Scientist: The target is a DUF4926 domain-containing protein from Methylobacterium: MPTTFVLAPDAPLAIRELDTARLLLEVTDDEGREVPAGSVGTVVGVWNQGEAYEVEFVTPFQALATVESGQLVRVSEATP

The starting binder is a nanobody, numbered sequentially along its chain: QVQLQESGGGLVQAGGSLRLSCAASRSSFSLSTVNWYRQPPGMQRELVATISNRDKTRYADSVKGRFTISRDRARNTVYLQMNSLKPEDTGVYYCNAYIRDSVTGELEAYWGQGTQVTVSS

The predicted pose of the binder on its target:
């Protein structure tokens, strides 16, 4: 199963591909458009063992952005 | 089940070139984000290049100016052109794609089995 990216199981905030994440700050997408803080997207790539991520958004518009690890949080699977 | 097929790896001398291919059986591949990862010997897998569904590209700093990712939508194929190869480029190269399921609307991850690239000094 070659789908496992990280062989370091103890990474404390291991955001992984297909995780859902929310922006903490406005970011610029790969076409120069602004994706607002609070936007939720799906992780589709992990740079440098989690220093940054490729995040795909559908709302407010379809976008792909490179987001630094300090600019997003993983959305919990469980909602209270 | 969708399969991604990598090809084009091999043994090459430093300074040489290789072109990797990643082909898929589904036309939805042409609308997906596609990555190339590599795993150097004894190291963790690392993202090398990405191409968006709109053909925007990004690269790891270590390969900028030497590697080019591109897409042929008609052939459902993504390429990684690797020029000016160095021994540190040695590793297994994996194609990875995120294809949206037409029924559920969710992204699904797909991976190839990898192709070995060895750069001798």
């Amino acid at each position: 199963m070659p789908t496992t990216f990280v062989l370091a199981p103890d990474a404390p905030l291991a955001i992984r591909e297909l995780d859902t994440a929310r922006l903490l700050l406005e970011v610029t997408d790969d076409e120069g458009r602004e994706v607002p803080a609070g936007s939720v997207g799906t992780v589709v790539g992990v740079w440098n063992q989690g220093e940054a991520y490729e995040v795909e958004f559908v709302t407010p518009f379809q976008a792909l952005a490179t987001v630094e690890s300090g600019q997003l949080v993983r959305v919990s699977e469980a909602t209270p | 089940q969708v399969q991604l097929q990598e090809s084009g790896g091999g043994l090459v001398q430093a300074g040489g070139s290789l072109r990797l291919s990643c082909a898929a059986s589904r036309s939805s591949f042409s609308l997906s984000t596609v990555n190339w990862y590599r795993q150097p010997p004894g190291m963790q897998r690392e993202l090398v290049a990405t191409i968006s569904n709109r053909d925007k590209t990004r690269y790891a700093d270590s390969v900028k100016g030497r590697f080019t990712i591109s897409r042929d939508r008609a052939r459902n194929t993504v390429y990684l052109q690797m020029n000016s190869l160095k021994p540190e480029d040695t590793g297994v190269y994996y194609c990875n794609a995120y294809i949206r399921d037409s029924v559920t609307g969710e992204l699904e991850a797909y991976w190839g089995q990898g192709t070995q690239v060895t750069v001798s000094s």

How does it sit?

Colleague: All structures and outcomes here are predictions, so experiments could differ. The binder's T33, N35, Y37, L47 and T50 cover the target strand from V44 to W47, with N35 and Y37 hydrogen-bonding to its backbone. In CDR2, R54 pairs with target E31, K56 meets target D30, and R58 lies against target W47 and T66. In CDR3, Y98, L107 and A109 cover the area around target L18, T42 and V44, while R100 pairs with target E56.

Scientist: Is the first trial, R54H with R100N, deleterious to binding?

Colleague: Yes, it is predicted to be. The binder's salt bridge to target E31 becomes a hydrogen bond, and the one to target E56 disappears. Losing these charge pairs probably outweighs a new hydrogen bond from binder Y98 to the backbone of target V44.

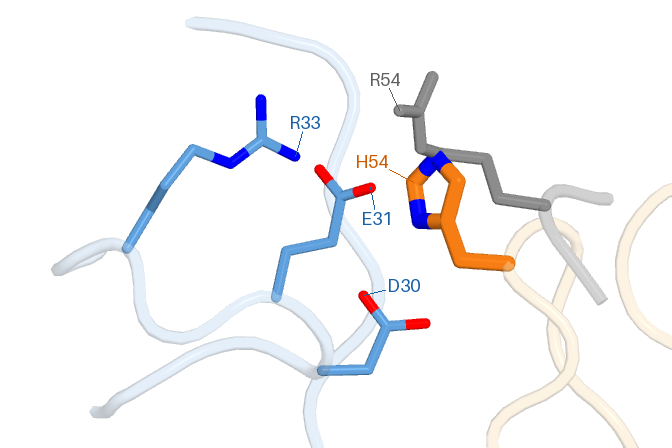
R54H is shown near target D30, E31 and R33, with the old side chain gray, the new one orange and target residues blue. These views use one predicted model apiece and draw its polar contacts as dashes; a bond that most other predictions lack is treated as absent in the text.

Scientist: What happens to binding with R58F?

Colleague: Predicted binding drops sharply, and no reliable pose emerges. Phenylalanine might still lie against target W47, but it lacks arginine's charge and cannot hydrogen-bond to target T66.

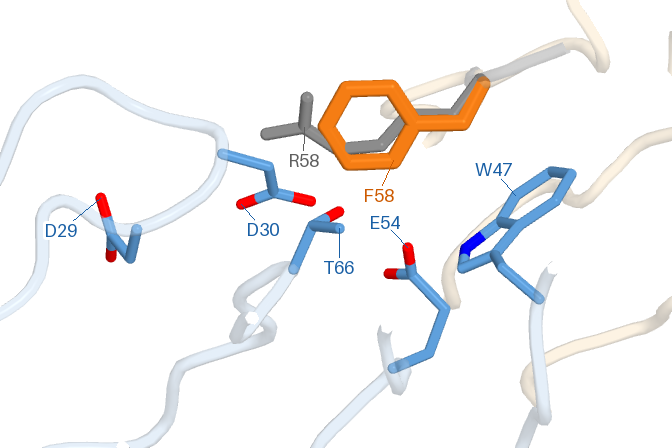
R58F is overlaid on the baseline pose near target D30, W47, E54 and T66.

Scientist: Is R54K with L107F expected to increase affinity?

Colleague: No, a large decrease is expected, with the placement uncertain. Lysine keeps the charge facing target E31 but has less reach, and phenylalanine may crowd target T42 and E56, where leucine rests. Either could be responsible.

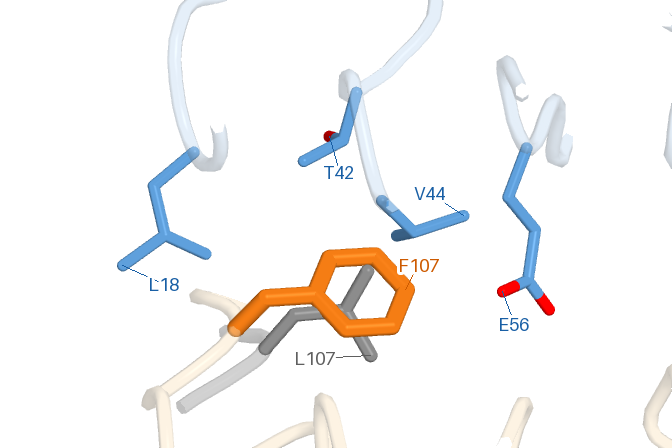
L107F is shown with target L18, T42, V44 and E56.

Scientist: Does N53R with L107P bind more strongly than the baseline?

Colleague: No, it is modelled as weaker. Binder position 53 only grazes target Q62 either way. Proline keeps leucine's contact with target T42 but loses target E56, and its rigid backbone may also strain CDR3.

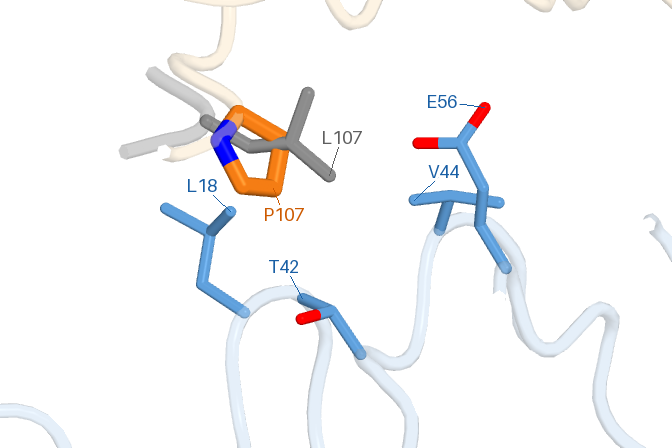
L107P is shown with target L18, T42, V44 and E56.

Scientist: Estimate whether Y98I improves, impairs or maintains binding.

Colleague: It likely impairs it severely, and the prediction finds no dependable pose. The binder's tyrosine spreads across target E17, L18 and V44, a surface that a shorter, branched side chain probably cannot cover.

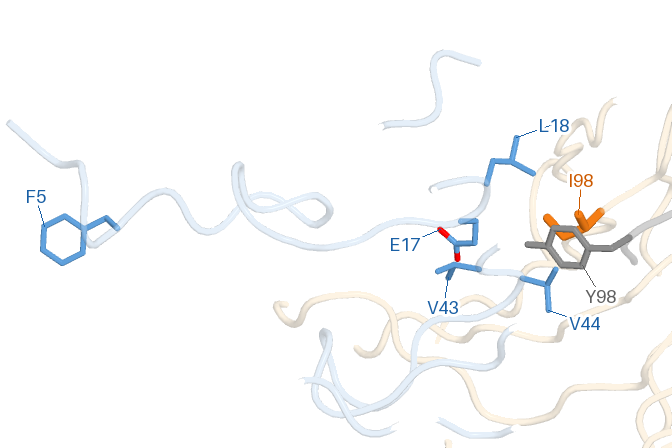
Y98I is shown beside target E17, L18 and V44.

Scientist: Is N53R with R54S deleterious?

Colleague: Yes, computed binding falls. Binder R53 now hydrogen-bonds to target Q62, but serine offers target E31 only a hydrogen bond in place of a salt bridge. The added contact apparently cannot compensate.

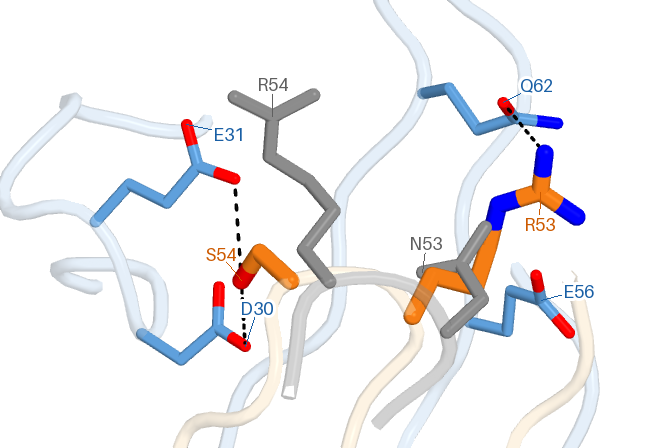
N53R and R54S are shown with target D30, E31, E56 and Q62.

Scientist: What if K56F and Y98R go in together?

Colleague: Predicted binding decreases steeply, without a trustworthy pose. The binder gives up both a positive charge beside target D30 and the ring covering target L18 and V44, and this trial cannot separate those effects.

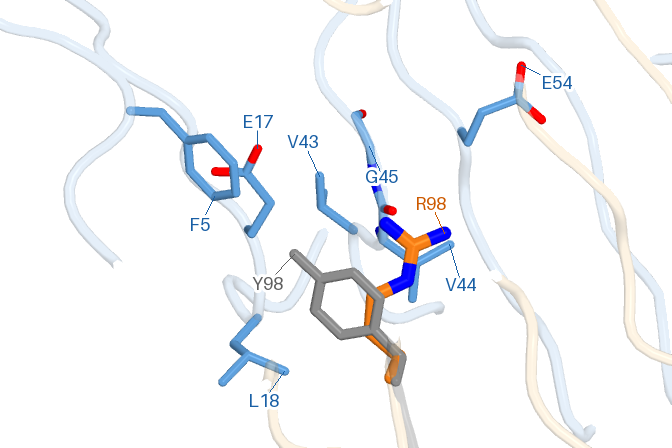
Y98R is overlaid on the baseline pose near target E17, L18 and V44.

Scientist: Should Y98F raise affinity?

Colleague: No, essentially no change is expected. Phenylalanine covers target E17, L18 and V44 as tyrosine does, and binder W111 gains contact with that glutamate. This suggests that the ring matters more than its hydroxyl. The baseline keeps tyrosine.

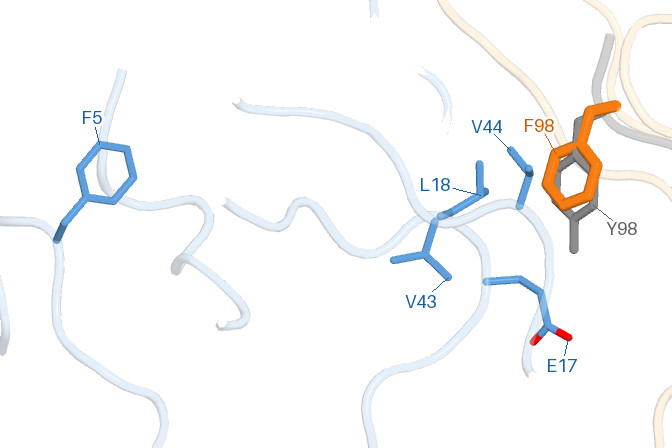
Y98F is shown beside target E17, L18 and V44.

Scientist: Is the variant with N35D and Y98L a stronger binder?

Colleague: No, it is predicted to be much weaker, with its pose unresolved. Aspartate lacks the amide that lets binder N35 donate a hydrogen bond to the backbone of target V44, and leucine lacks tyrosine's flat ring. Both may contribute.

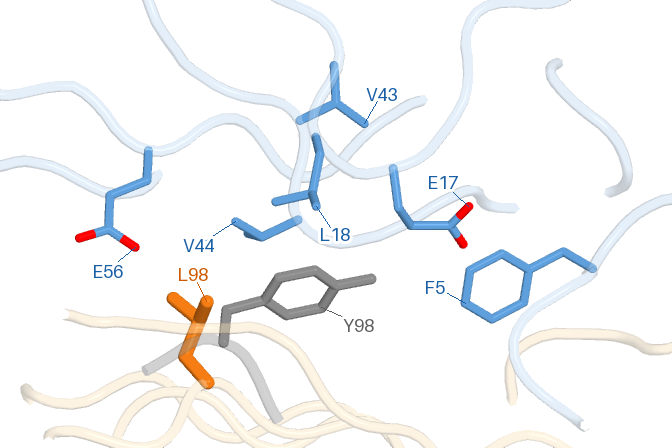
Y98L is overlaid on the baseline pose near target E17, L18 and V44.

Scientist: Would R58H improve, impair or maintain binding?

Colleague: It is expected to impair it greatly. Histidine still touches target W47 but loses target T66, and binder T33 comes off target V44. A short, mostly neutral ring seems a poor replacement for a long, positive side chain.

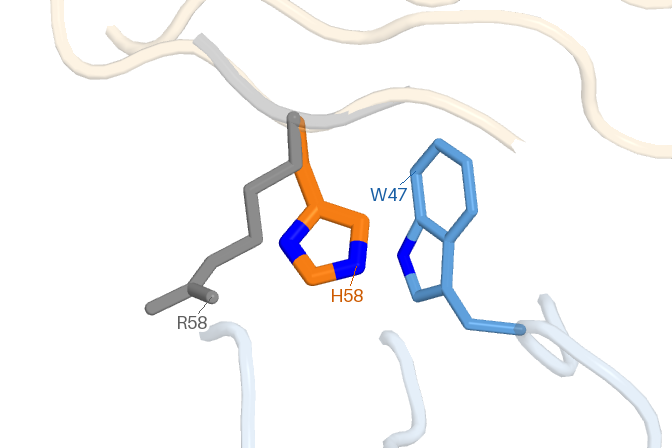
R58H is shown beside target W47, with the old binder overlaid on the new pose.

Scientist: Is S102D with E108H deleterious?

Colleague: No, it is predicted to be advantageous, and both substitutions enter the baseline. Neither CDR3 position touches the target consistently, before or after, so the contacts don't explain the gain, and neither substitution can be credited alone.

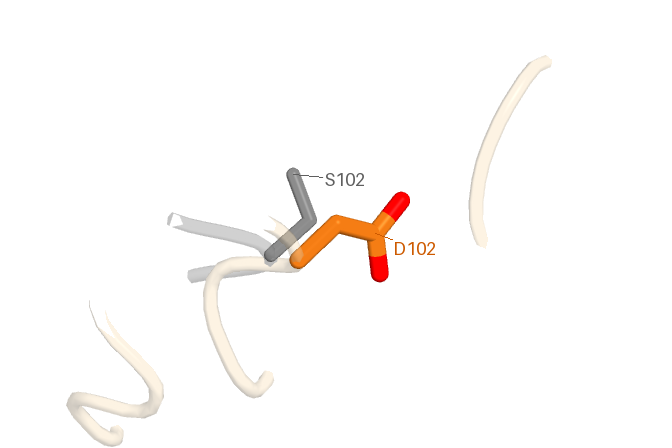
S102D is shown with no target residue close enough to draw.

Scientist: On that baseline, what happens with S52F and Y98I?

Colleague: Computed binding falls sharply, leaving no reliable pose. In the baseline, binder S52 hydrogen-bonds to target D30 and rests against target L64. Phenylalanine cannot make that bond, though Y98I was already very damaging alone and could account for the result.

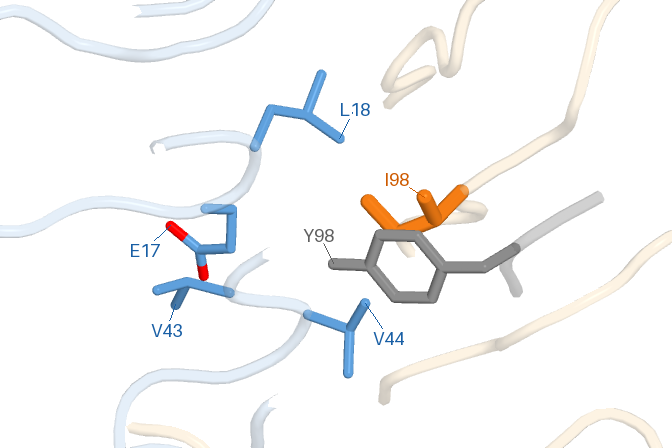
Y98I is shown with target E17, L18, V43 and V44.

Scientist: Is S52T with R100A expected to increase affinity?

Colleague: No, a large decrease is expected. Threonine stays against target L64 but loses the hydrogen bond to target D30, while alanine removes the salt bridge to target E56. Losing both links to acidic residues may explain the size of the drop.

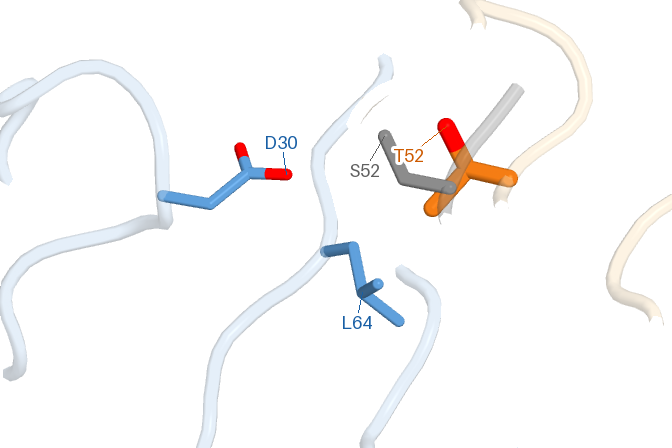
S52T is shown with target D30 and L64.

Scientist: Does Y98K with L107F bind more strongly than the baseline?

Colleague: No, it is modelled as far weaker, with no settled placement. Lysine replaces a ring with a flexible, charged chain beside hydrophobic target residues. Phenylalanine adds bulk where the binder's leucine now meets target L18 and T42. Their separate effects are unknown.

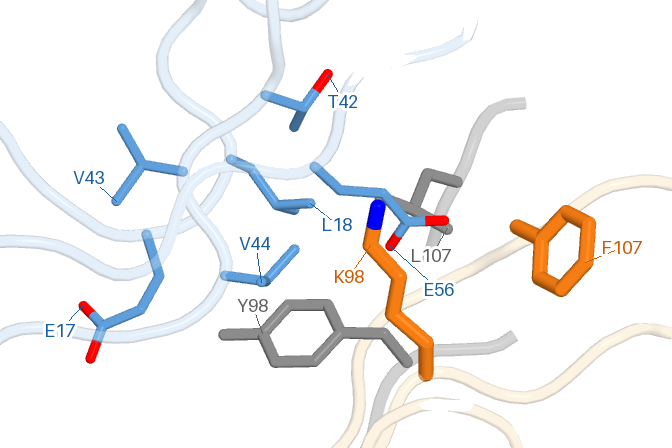
Y98K and L107F are overlaid on the baseline pose near target E17, L18, T42 and V44.

Scientist: Estimate the effect of R58K.

Colleague: Predicted binding improves, and this substitution joins the baseline. Lysine keeps arginine's contact with target W47 and hydrogen bond to target T66, and adds salt bridges to target D30 and E54. Its compact charged tip seems to fit better between the two acids. Binder S52 gives up its bond to target D30, while binder R54 is no longer close to the like charge of target R33.

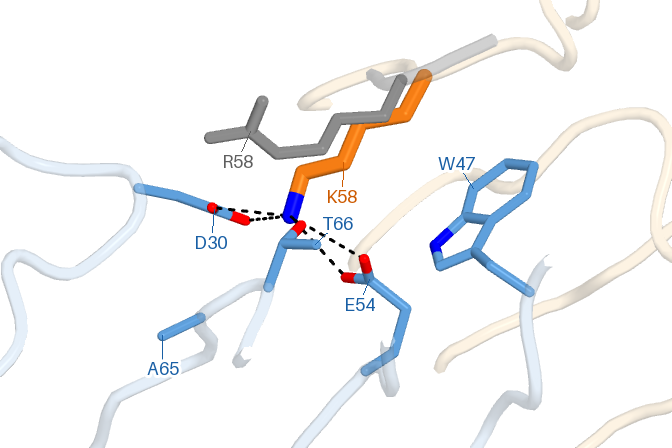
R58K is shown with target D30, W47, E54 and T66.

Scientist: Is S52F alone deleterious?

Colleague: Yes, severely so in the prediction. The binder's serine now only brushes target L64, and phenylalanine makes fuller contact with it. That doesn't explain the loss, although the ring may be too bulky here.

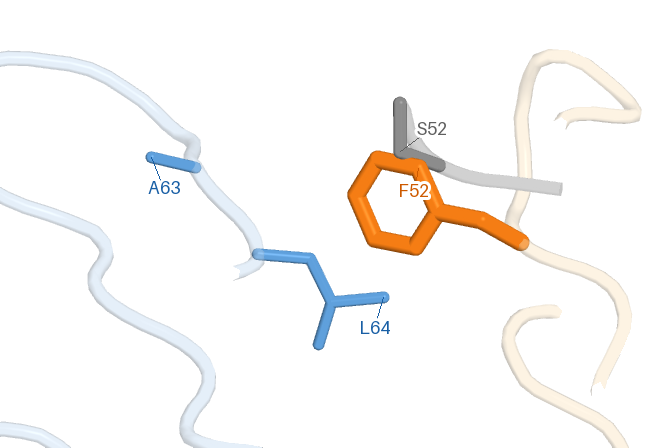
S52F is shown beside target A63 and L64.

Scientist: What happens with S52L?

Colleague: Predicted binding decreases, though less than with phenylalanine. Leucine also settles against target L64, so extra hydrophobic contact apparently doesn't repay the cost of a larger side chain.

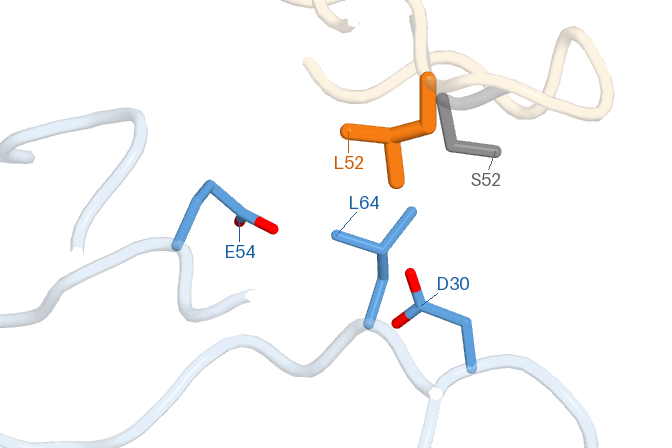
S52L is shown with target D30, E54 and L64.

Scientist: Should R100S increase affinity?

Colleague: No, a decrease is expected. The salt bridge to target E56 vanishes, and binder L107 loses contact with target L18. This trial isolates position 100, suggesting that arginine both supplies a charge pair and helps position CDR3.

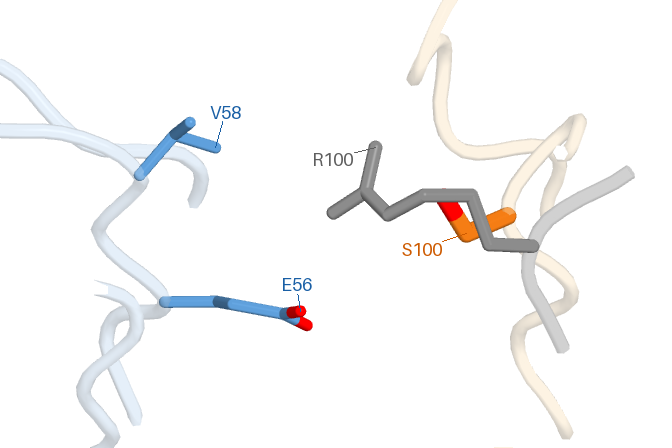
R100S is shown near target E56 and V58.

Scientist: Which design comes out best overall?

Colleague: The one carrying R58K, S102D and E108H, which has a confidently modelled interface and is predicted to bind far better than the start: QVQLQESGGGLVQAGGSLRLSCAASRSSFSLSTVNWYRQPPGMQRELVATISNRDKTKYADSVKGRFTISRDRARNTVYLQMNSLKPEDTGVYYCNAYIRDDVTGELHAYWGQGTQVTVSS

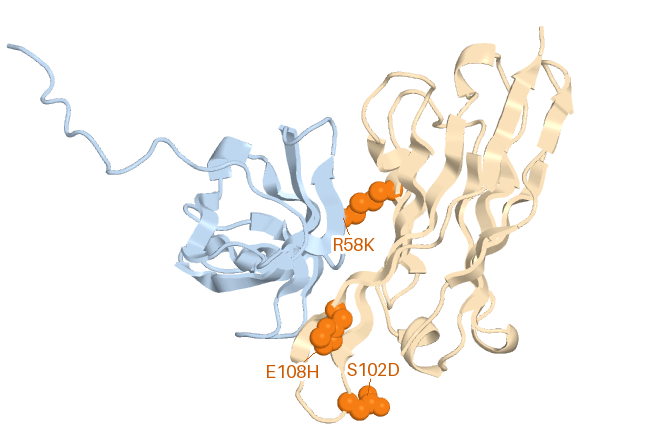
The final complex is shown with the target pale blue, the binder pale orange and the changed side chains as orange spheres.

Scientist: So what does this target want from a binder?

Colleague: The predictions favor covering its hydrophobic strand residues and pairing the surrounding acids with well-placed positive charges. That means lysine at binder position 58, between target D30 and E54, and arginine at 100 for target E56. Arginine at 54 probably suits target E31, and leucine at 107 suits target L18 and T42, though both positions change only in paired substitutions. Binder position 98 favors an aromatic ring, tyrosine or phenylalanine, and 52 favors a small serine. Binder N35 and Y37 retain their hydrogen bonds to the target backbone, and the D102 and H108 pair helps for reasons the contacts don't reveal. On the binder, the predictions argue against phenylalanine or histidine at 58, bulk at 52, losing the ring at 98, and removing the charges that face the target's acids.